An antibody Fv against a SnoaL-like protein

How does an antibody grip a surface where small hydrophobic patches lie among charged side chains? Covering the patches releases ordered water, but any charge buried along the way needs a partner. That is the problem on this SnoaL-like protein from Actinomycetes, where the site spans helices, loops and strands. All structures and binding effects here are computed, and none is measured.

The target sequence: MNQPTHSVTDRALGAEIAYAIAAQDAEALRRVLSTPVTFRAVTPRRFWDAETAVGAVDIILGTWFGPDKQVTEMTSLATDSVGDVKKVSYRLSVELESGPSVIEQVIYYAETDGQITDLRLVCSGFRPS

The starting Fv: VH: QVQLVQSGGGVVQPGRSLKLSCLASGYTYKWFYLNWVKQRPGRGLEWIGRILVINDIIHYNQDFKDRFTISRDKSKNTLYLQMNSLRPEDTAVYYCARQAKKGFEDWGQGTLVTVSS VL: DIQMTQSPSTLSASVGDRVTITCKASENITRFLSWYQQKPGKAPKLLIYGASNLHTGVPSRFSGSGSGTDFTLTISSLQPDDFATYYCGQNWSSPLTFGQGTKVEVK

The predicted pose of the binder on its target:
Amino acid sequence: MNQPTHSVTDRALGAEIAYAIAAQDAEALRRVLSTPVTFRAVTPRRFWDAETAVGAVDIILGTWFGPDKQVTEMTSLATDSVGDVKKVSYRLSVELESGPSVIEQVIYYAETDGQITDLRLVCSGFRPS
Amino acid sequence: QVQLVQSGGGVVQPGRSLKLSCLASGYTYKWFYLNWVKQRPGRGLEWIGRILVINDIIHYNQDFKDRFTISRDKSKNTLYLQMNSLRPEDTAVYYCARQAKKGFEDWGQGTLVTVSS
Amino acid sequence: DIQMTQSPSTLSASVGDRVTITCKASENITRFLSWYQQKPGKAPKLLIYGASNLHTGVPSRFSGSGSGTDFTLTISSLQPDDFATYYCGQNWSSPLTFGQGTKVEVK
């Protein structure tokens, strides 16, 4: 029996993003993003941007959490709001070729009609664990 | 290593029901889908649906949703496919498969279902 | 639904031949394409994932390429173990769909 928190009554898109990324599920992630979308992200040494759901998913699941990486655990997930701006943060354990690692991402986003239209992400990068 | 061991097939008459089982073992994390895939004799592969192991969210191919139900028993780590109102075109080998970022990475041995009068 | 179209349906080849199989998606699936090998009476097995990455244990004579809608599986020098049916499958959108298959058989 499923826990009826975010999956049944609360349609927090941030939690849906976190689960889609952890499952490395392109369709689930694409469904919560609009096209067009403003996607802007900062990783330790690089800025990333995209203007479509397809482009954003390719960055997140094609590059960051690509097929050579395995998410093994979500060790934290938190959602919040500042007025009409939504926030999600999550920490993932990820197996890399170089060994086990941890990564944390924080996202601030805006939504319209059940989809994210503006997404700003700050990433810790993969850290050895 | 991941192992998927299937059971529950057989010969049944049209209109009857059958429940297939897939016992999963050997994995250390739960962020993946378990899937059912149909292959009719001499034909290609047809996706039926999947369940996400971490939270039991289920997705169906709409062509099967009316008659086929996916479920899982967490305590036995067993995936099920309940097939109702069976028709001759349901005659096939049914595979369970583990899907992660690479696609269908591990497959069960297949279970033959034959629907005939 | 995303339709996956493979060609050819059947391919006759000899050991040592270079074999090329194509797969076309009806819409952009980026790199979310995998290739599978299936022998009679056996379950499929994964060969290539993410369009171009070799799965663990697969011989280096197998390679994949493409992105978007057009994808290719190549076997650089066909071996006796490679006579089988090959399927592409997309992991981009439900329903997950496969090509109709390409049978590689002895010439």

Numbering is sequential along each chain. Antibody residues carry VH or VL, and unmarked residues belong to the target. Each mutant is compared with the parent, the best design so far.

What happens with VL Asn28 to Ser and VL Ser94 to Ile? The pair is computed to be strongly unfavorable, and no reliable pose emerges. In the parent, VL Asn28 only grazes Val54, while VL Ser94 hydrogen-bonds to Glu27. Isoleucine has no hydroxyl to offer, but without a pose the cause stays uncertain.

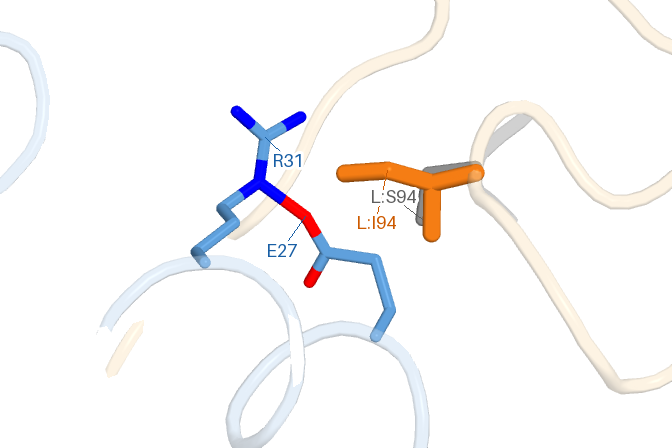
VL Ser94 to Ile near Glu27 and Arg31, with the old side chain gray, the new one orange and target residues blue. Throughout, dashed lines are the polar contacts of just the one model drawn; the text goes by what most predictions agree on, which may be fewer bonds.

And VL Arg31 to Lys with VL Ser93 to Asp? This too is computed to be strongly unfavorable, again without a trustworthy pose. The parent's VL Arg31 forms a salt bridge with Asp58 and rests on Gly62, and VL Ser93 hydrogen-bonds to Arg30. We cannot tell what replaces those contacts.

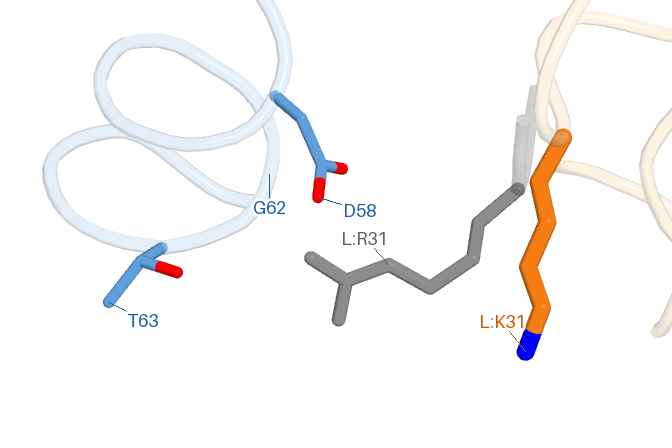
VL Arg31 to Lys near Asp58, Gly62 and Thr63.

What about VH Trp31 to Ile, in CDR-H1? It is computed to be favorable and becomes the parent. Tryptophan covers Tyr19, Ala22, Ala23 and Met74; isoleucine keeps both alanines and reaches Glu73. The pose shifts, bringing VH Ile54 and VH Asn55 onto Tyr19, although VH Lys101 loses some contacts. The smaller hydrophobe may let CDR-H2 settle against the target.

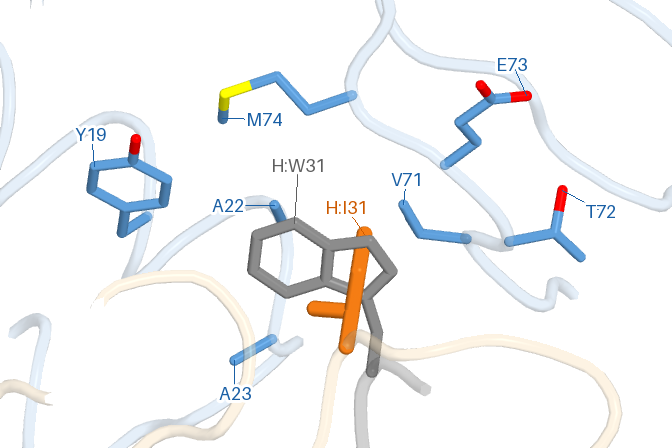
VH Trp31 to Ile near Tyr19, Ala22, Ala23 and Met74.

How does VL Ser93 to Asp fare alone? It is computed to be neutral, so the parent stays. Serine now only brushes Glu27 and Arg30. Aspartate forms a salt bridge with Arg30 but sits near the like charge of Glu27, and the effects plausibly cancel.

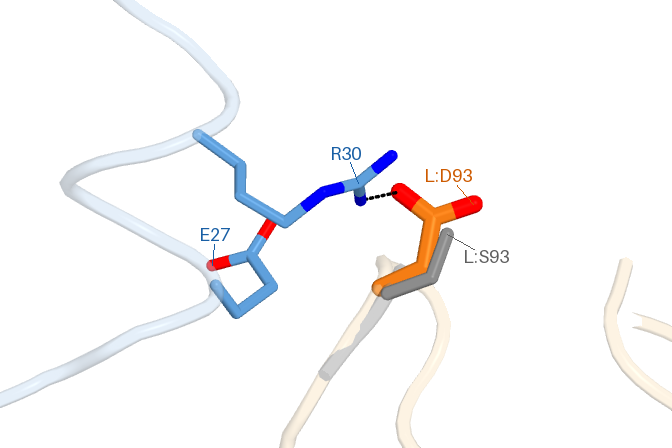
VL Ser93 to Asp near Glu27 and Arg30.

What does VL Thr30 to Ile do? The computed effect is negligible. Isoleucine packs against Val54, which threonine hardly reaches, but VL Trp92 loses its backbone hydrogen bond to Arg30, perhaps offsetting the gain.

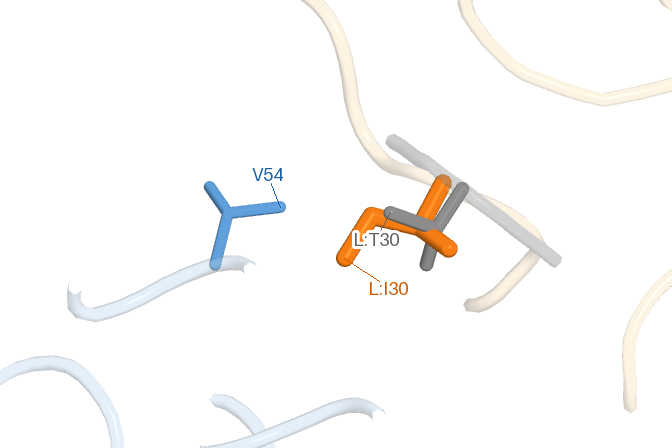
VL Thr30 to Ile near Val54.

Now take VH Tyr29 to Phe with VH Leu52 to Ile: what follows? The mutant is computed to be strongly unfavorable. The ring at VH 29 stays on Gln70 and Thr72 and adds Glu95, whereas VH 52 loses its hold on Tyr19. Branching nearer the backbone may fit poorly there, though neither substitution is tested alone.

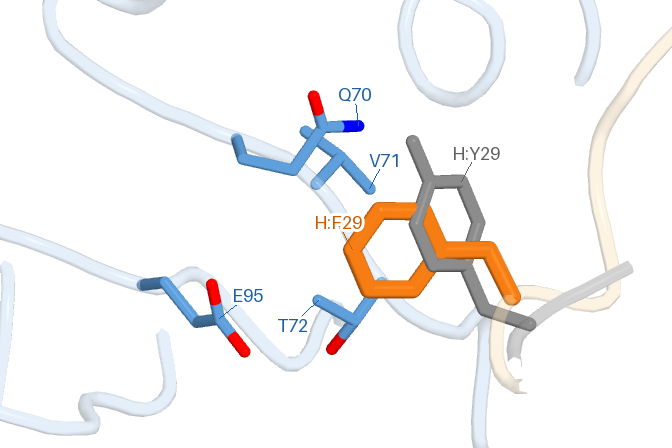
VH Tyr29 to Phe near Gln70, Thr72 and Glu95.

What of VH Ile31 to Leu with VL Trp92 to Phe? Together they are computed to be neutral. Leucine keeps Ala22 and Glu73 and trades Ala23 for Val71. Phenylalanine still covers Arg30, Val54 and Val57, but loses Ala26 and the backbone hydrogen bond. Similar hydrophobes appear to serve about equally well.

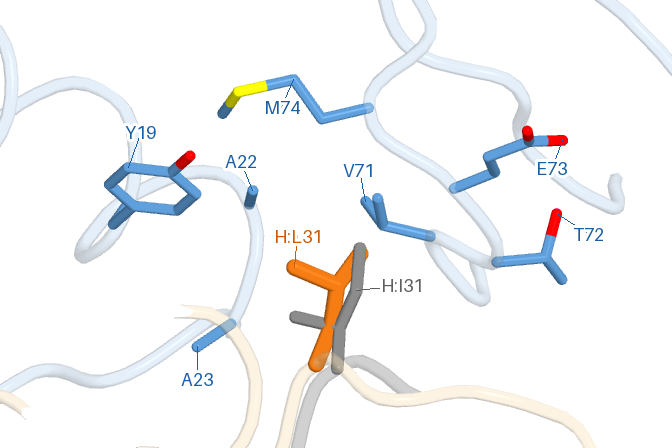
VH Ile31 to Leu near Ala22, Ala23, Val71 and Glu73.

Where do VH Arg50 to Asn and VH His59 to Asp lead? To a mutant computed to be strongly unfavorable. Salt bridges from VH 50 to Asp25 and Glu27 vanish. VH 59 turns its packing on the target's Arg31 into a salt bridge, but puts negative charge near Glu27. The acidic patch is probably left poorly compensated, and VL contacts with Leu61 and Val57 go too.

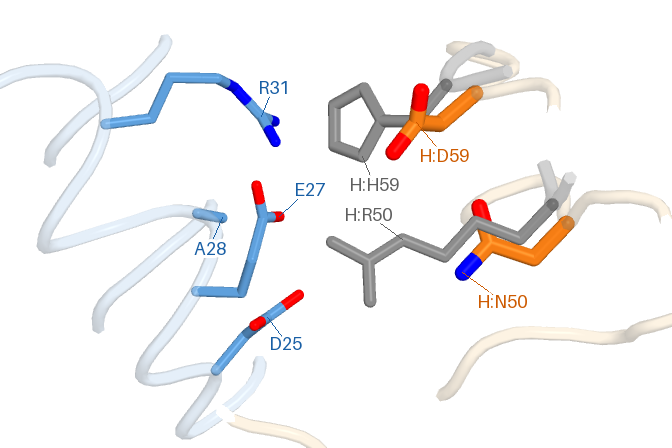
VH His59 to Asp and VH Arg50 to Asn near Asp25, Glu27 and Arg31.

How about VH Tyr33 to Trp with VH Leu52 to Thr? The pair is computed to be strongly unfavorable. Tryptophan lies against Ala23 and Asp25 without tyrosine's hydrogen bond to Asp25, and threonine loses Tyr19. The pose moves and VH Arg50 releases Glu27. Both replacements of VH Leu52 lose its contact, suggesting that leucine's reach matters.

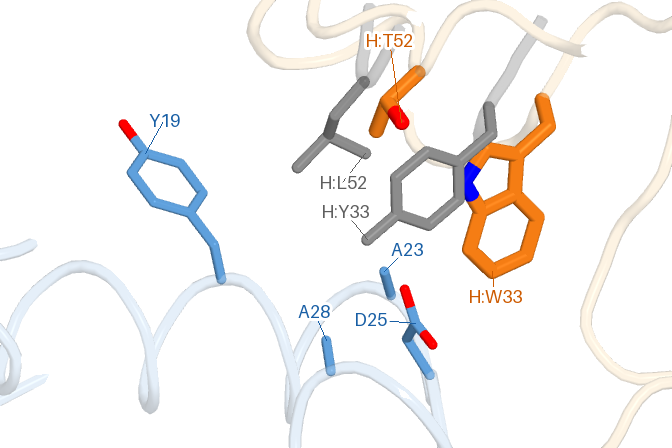
VH Tyr33 to Trp and VH Leu52 to Thr near Tyr19, Ala23 and Asp25.

What comes of VH Ile31 to Arg with VL Ser93 to Gln? This mutant is computed to be unfavorable. Glutamine gains packing and a hydrogen bond at Arg30. Arginine, however, leaves Glu73 and lies over Tyr19, Ala22 and Ala23, probably a poor setting for a charge. In the shifted pose, VH Arg50 loses Asp25.

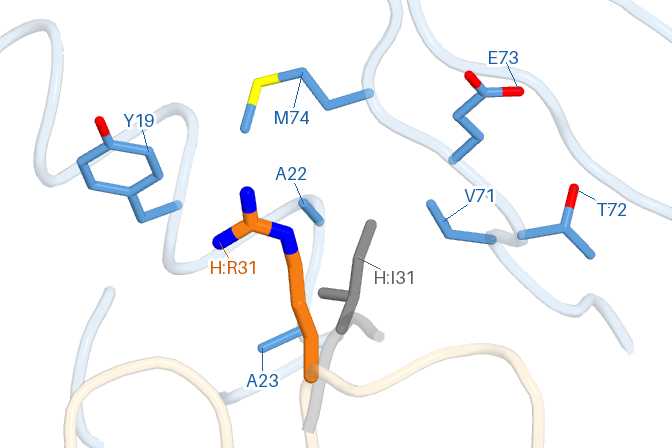
VH Ile31 to Arg near Tyr19, Ala22, Ala23 and Glu73.

And VH Arg50 to Trp with VL Phe32 to Met? The combination is computed to be strongly unfavorable. Tryptophan makes no lasting contact where arginine makes two salt bridges, and methionine keeps Ala26 but loses Leu61. The pose shifts, and VL Trp92 leaves Ala26 and Val54. Either substitution could be responsible.

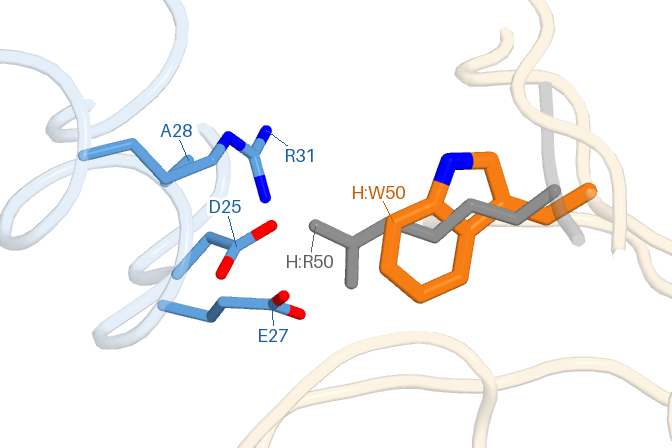
VH Arg50 to Trp near Asp25, Glu27 and Arg31.

What happens with VH Ile31 to Asp and VL Asn53 to His? The outcome is computed to be strongly unfavorable. Histidine packs against Asp68, where asparagine only skims Pro67. Aspartate retains just Ala23 of isoleucine's partners, the pose changes, and VH Arg50 again loses Asp25. A charge of either sign seems ill suited to VH 31.

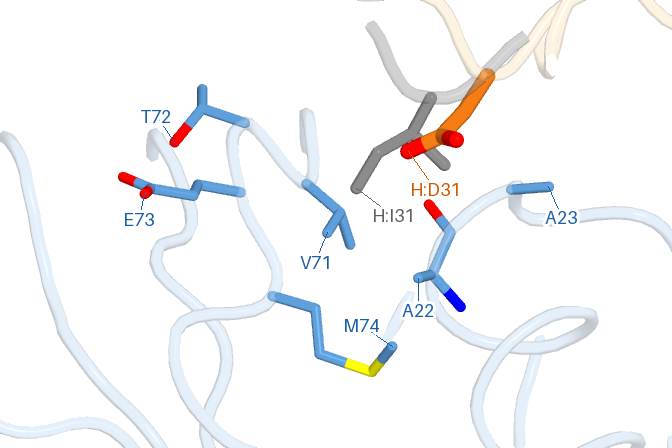
VH Ile31 to Asp near Ala22, Ala23 and Glu73.

How do VL Asn91 to Gln and VL Ser94 to Tyr fare, both in CDR-L3? They are computed to be unfavorable. VL 91 remains marginal to the interface, and tyrosine rests on Glu27 as serine does. These contacts explain little, although crowding might account for VH Arg50 losing Glu27 and VH His59 losing the target's Arg31.

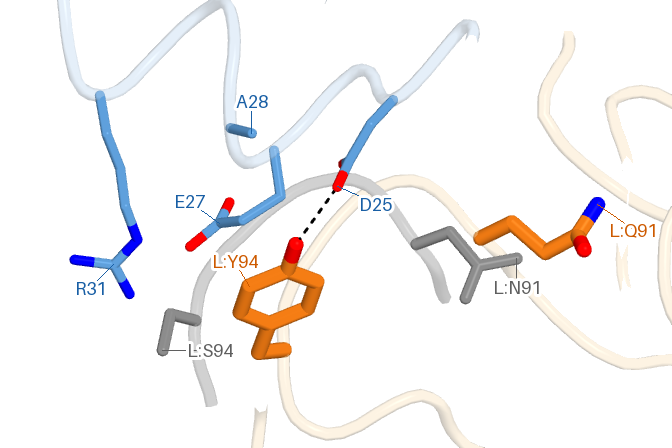
VL Ser94 to Tyr and VL Asn91 to Gln near Asp25, Glu27 and Arg31.

What about VH Tyr33 to Asn with VH Ile54 to Val? This pair is computed to be unfavorable. Valine preserves the contact with Tyr19, but asparagine scarcely reaches Asp25, which tyrosine both packs against and hydrogen-bonds to. Losing the ring is the likelier cost.

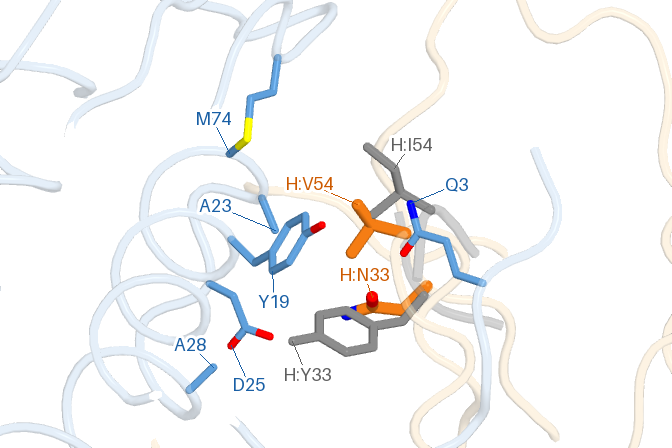
VH Tyr33 to Asn and VH Ile54 to Val near Tyr19, Ala23 and Asp25.

And VH Ile54 to Val with VH Lys101 to Arg, in CDR-H3? The mutant is computed to be favorable, and both substitutions carry forward. Valine again holds Tyr19. Arginine keeps lysine's packing on Gln24 and its hydrogen bonds to the backbone of Pro67 and Lys69, adding packing on Lys69 and Gln70 and a hydrogen bond to Gln70. Its broad guanidinium, rich in donors, may suit this loop, though its share is not isolated.

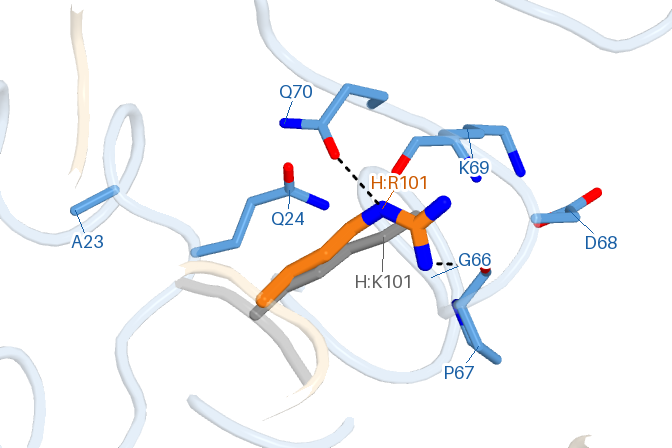
VH Lys101 to Arg near Gln24, Pro67, Lys69 and Gln70.

What does VL Phe32 to Leu do? This single substitution is computed to be strongly unfavorable. Phenylalanine spans Ala26 and Leu61, while leucine just grazes Ala26. Methionine also loses Leu61, so the ring's size and shape appear to matter beyond hydrophobicity.

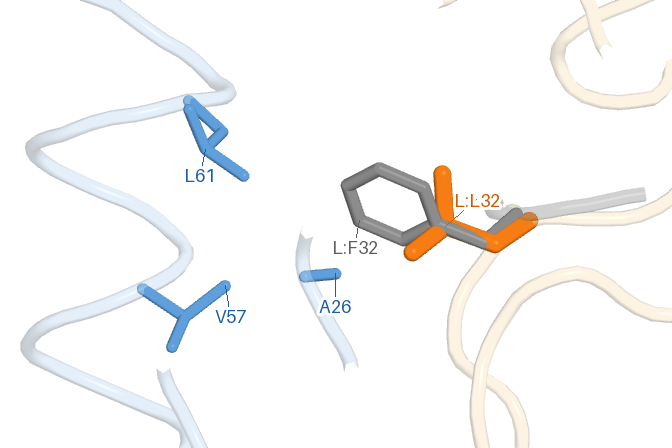
VL Phe32 to Leu near Ala26, Val57 and Leu61.

What follows from VH Tyr33 to Phe with VL Ser94 to Thr? The pair is computed to be favorable and is kept. Phenylalanine gives up Asp25, hydrogen bond included, and packs on Ala23. Threonine hydrogen-bonds to Glu27 through side chain and backbone, where the parent's serine only packs, and VH Arg50 releases Glu27. VH Ile31 also gains a backbone hydrogen bond with Thr72. Credit cannot be divided between the substitutions.

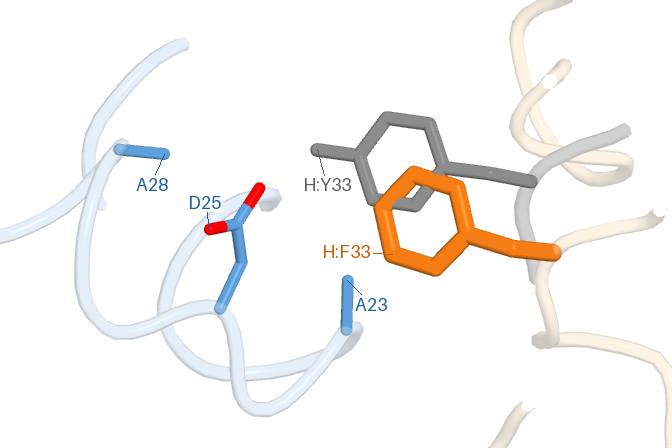
VH Tyr33 to Phe near Ala23, Asp25 and Ala28.

This mutant is the best overall, computed to be far more favorable than the start, with a confidently predicted interface. It carries VH Trp31 to Ile, VH Tyr33 to Phe, VH Ile54 to Val, VH Lys101 to Arg and VL Ser94 to Thr.

The final Fv: VH: QVQLVQSGGGVVQPGRSLKLSCLASGYTYKIFFLNWVKQRPGRGLEWIGRILVVNDIIHYNQDFKDRFTISRDKSKNTLYLQMNSLRPEDTAVYYCARQARKGFEDWGQGTLVTVSS VL: DIQMTQSPSTLSASVGDRVTITCKASENITRFLSWYQQKPGKAPKLLIYGASNLHTGVPSRFSGSGSGTDFTLTISSLQPDDFATYYCGQNWSTPLTFGQGTKVEVK

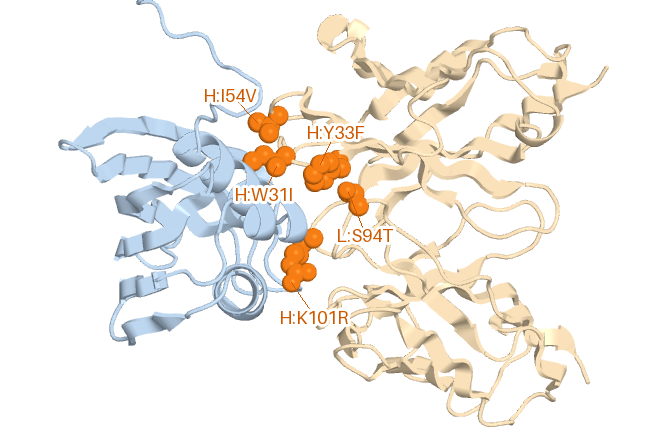
The final complex, with the target pale blue, the binder pale orange and side chains that differ from the start as orange spheres.

So what does this target want? Around Tyr19, Ala22 and Ala23, the predictions favor a medium aliphatic side chain at VH 31, phenylalanine at VH 33, leucine at VH 52 and a branched hydrophobe at VH 54. They favor aromatic rings at VL 32, over Ala26 and Leu61, and at VL 92, over Val54 and Val57. Among polar contacts, they favor VH Arg50 facing Asp25, a small hydroxyl side chain at VL 94 facing Glu27, and VH Arg101 along the loop around Pro67. VH Tyr29 and VH Lys30 complete the modelled grip at Thr72 and Glu73.

The predictions argue most directly against losing the ring at VL 32. From paired substitutions, they also warn against charge at VH 31, bulk at VL 94, and replacing VH Arg50 or VH Leu52.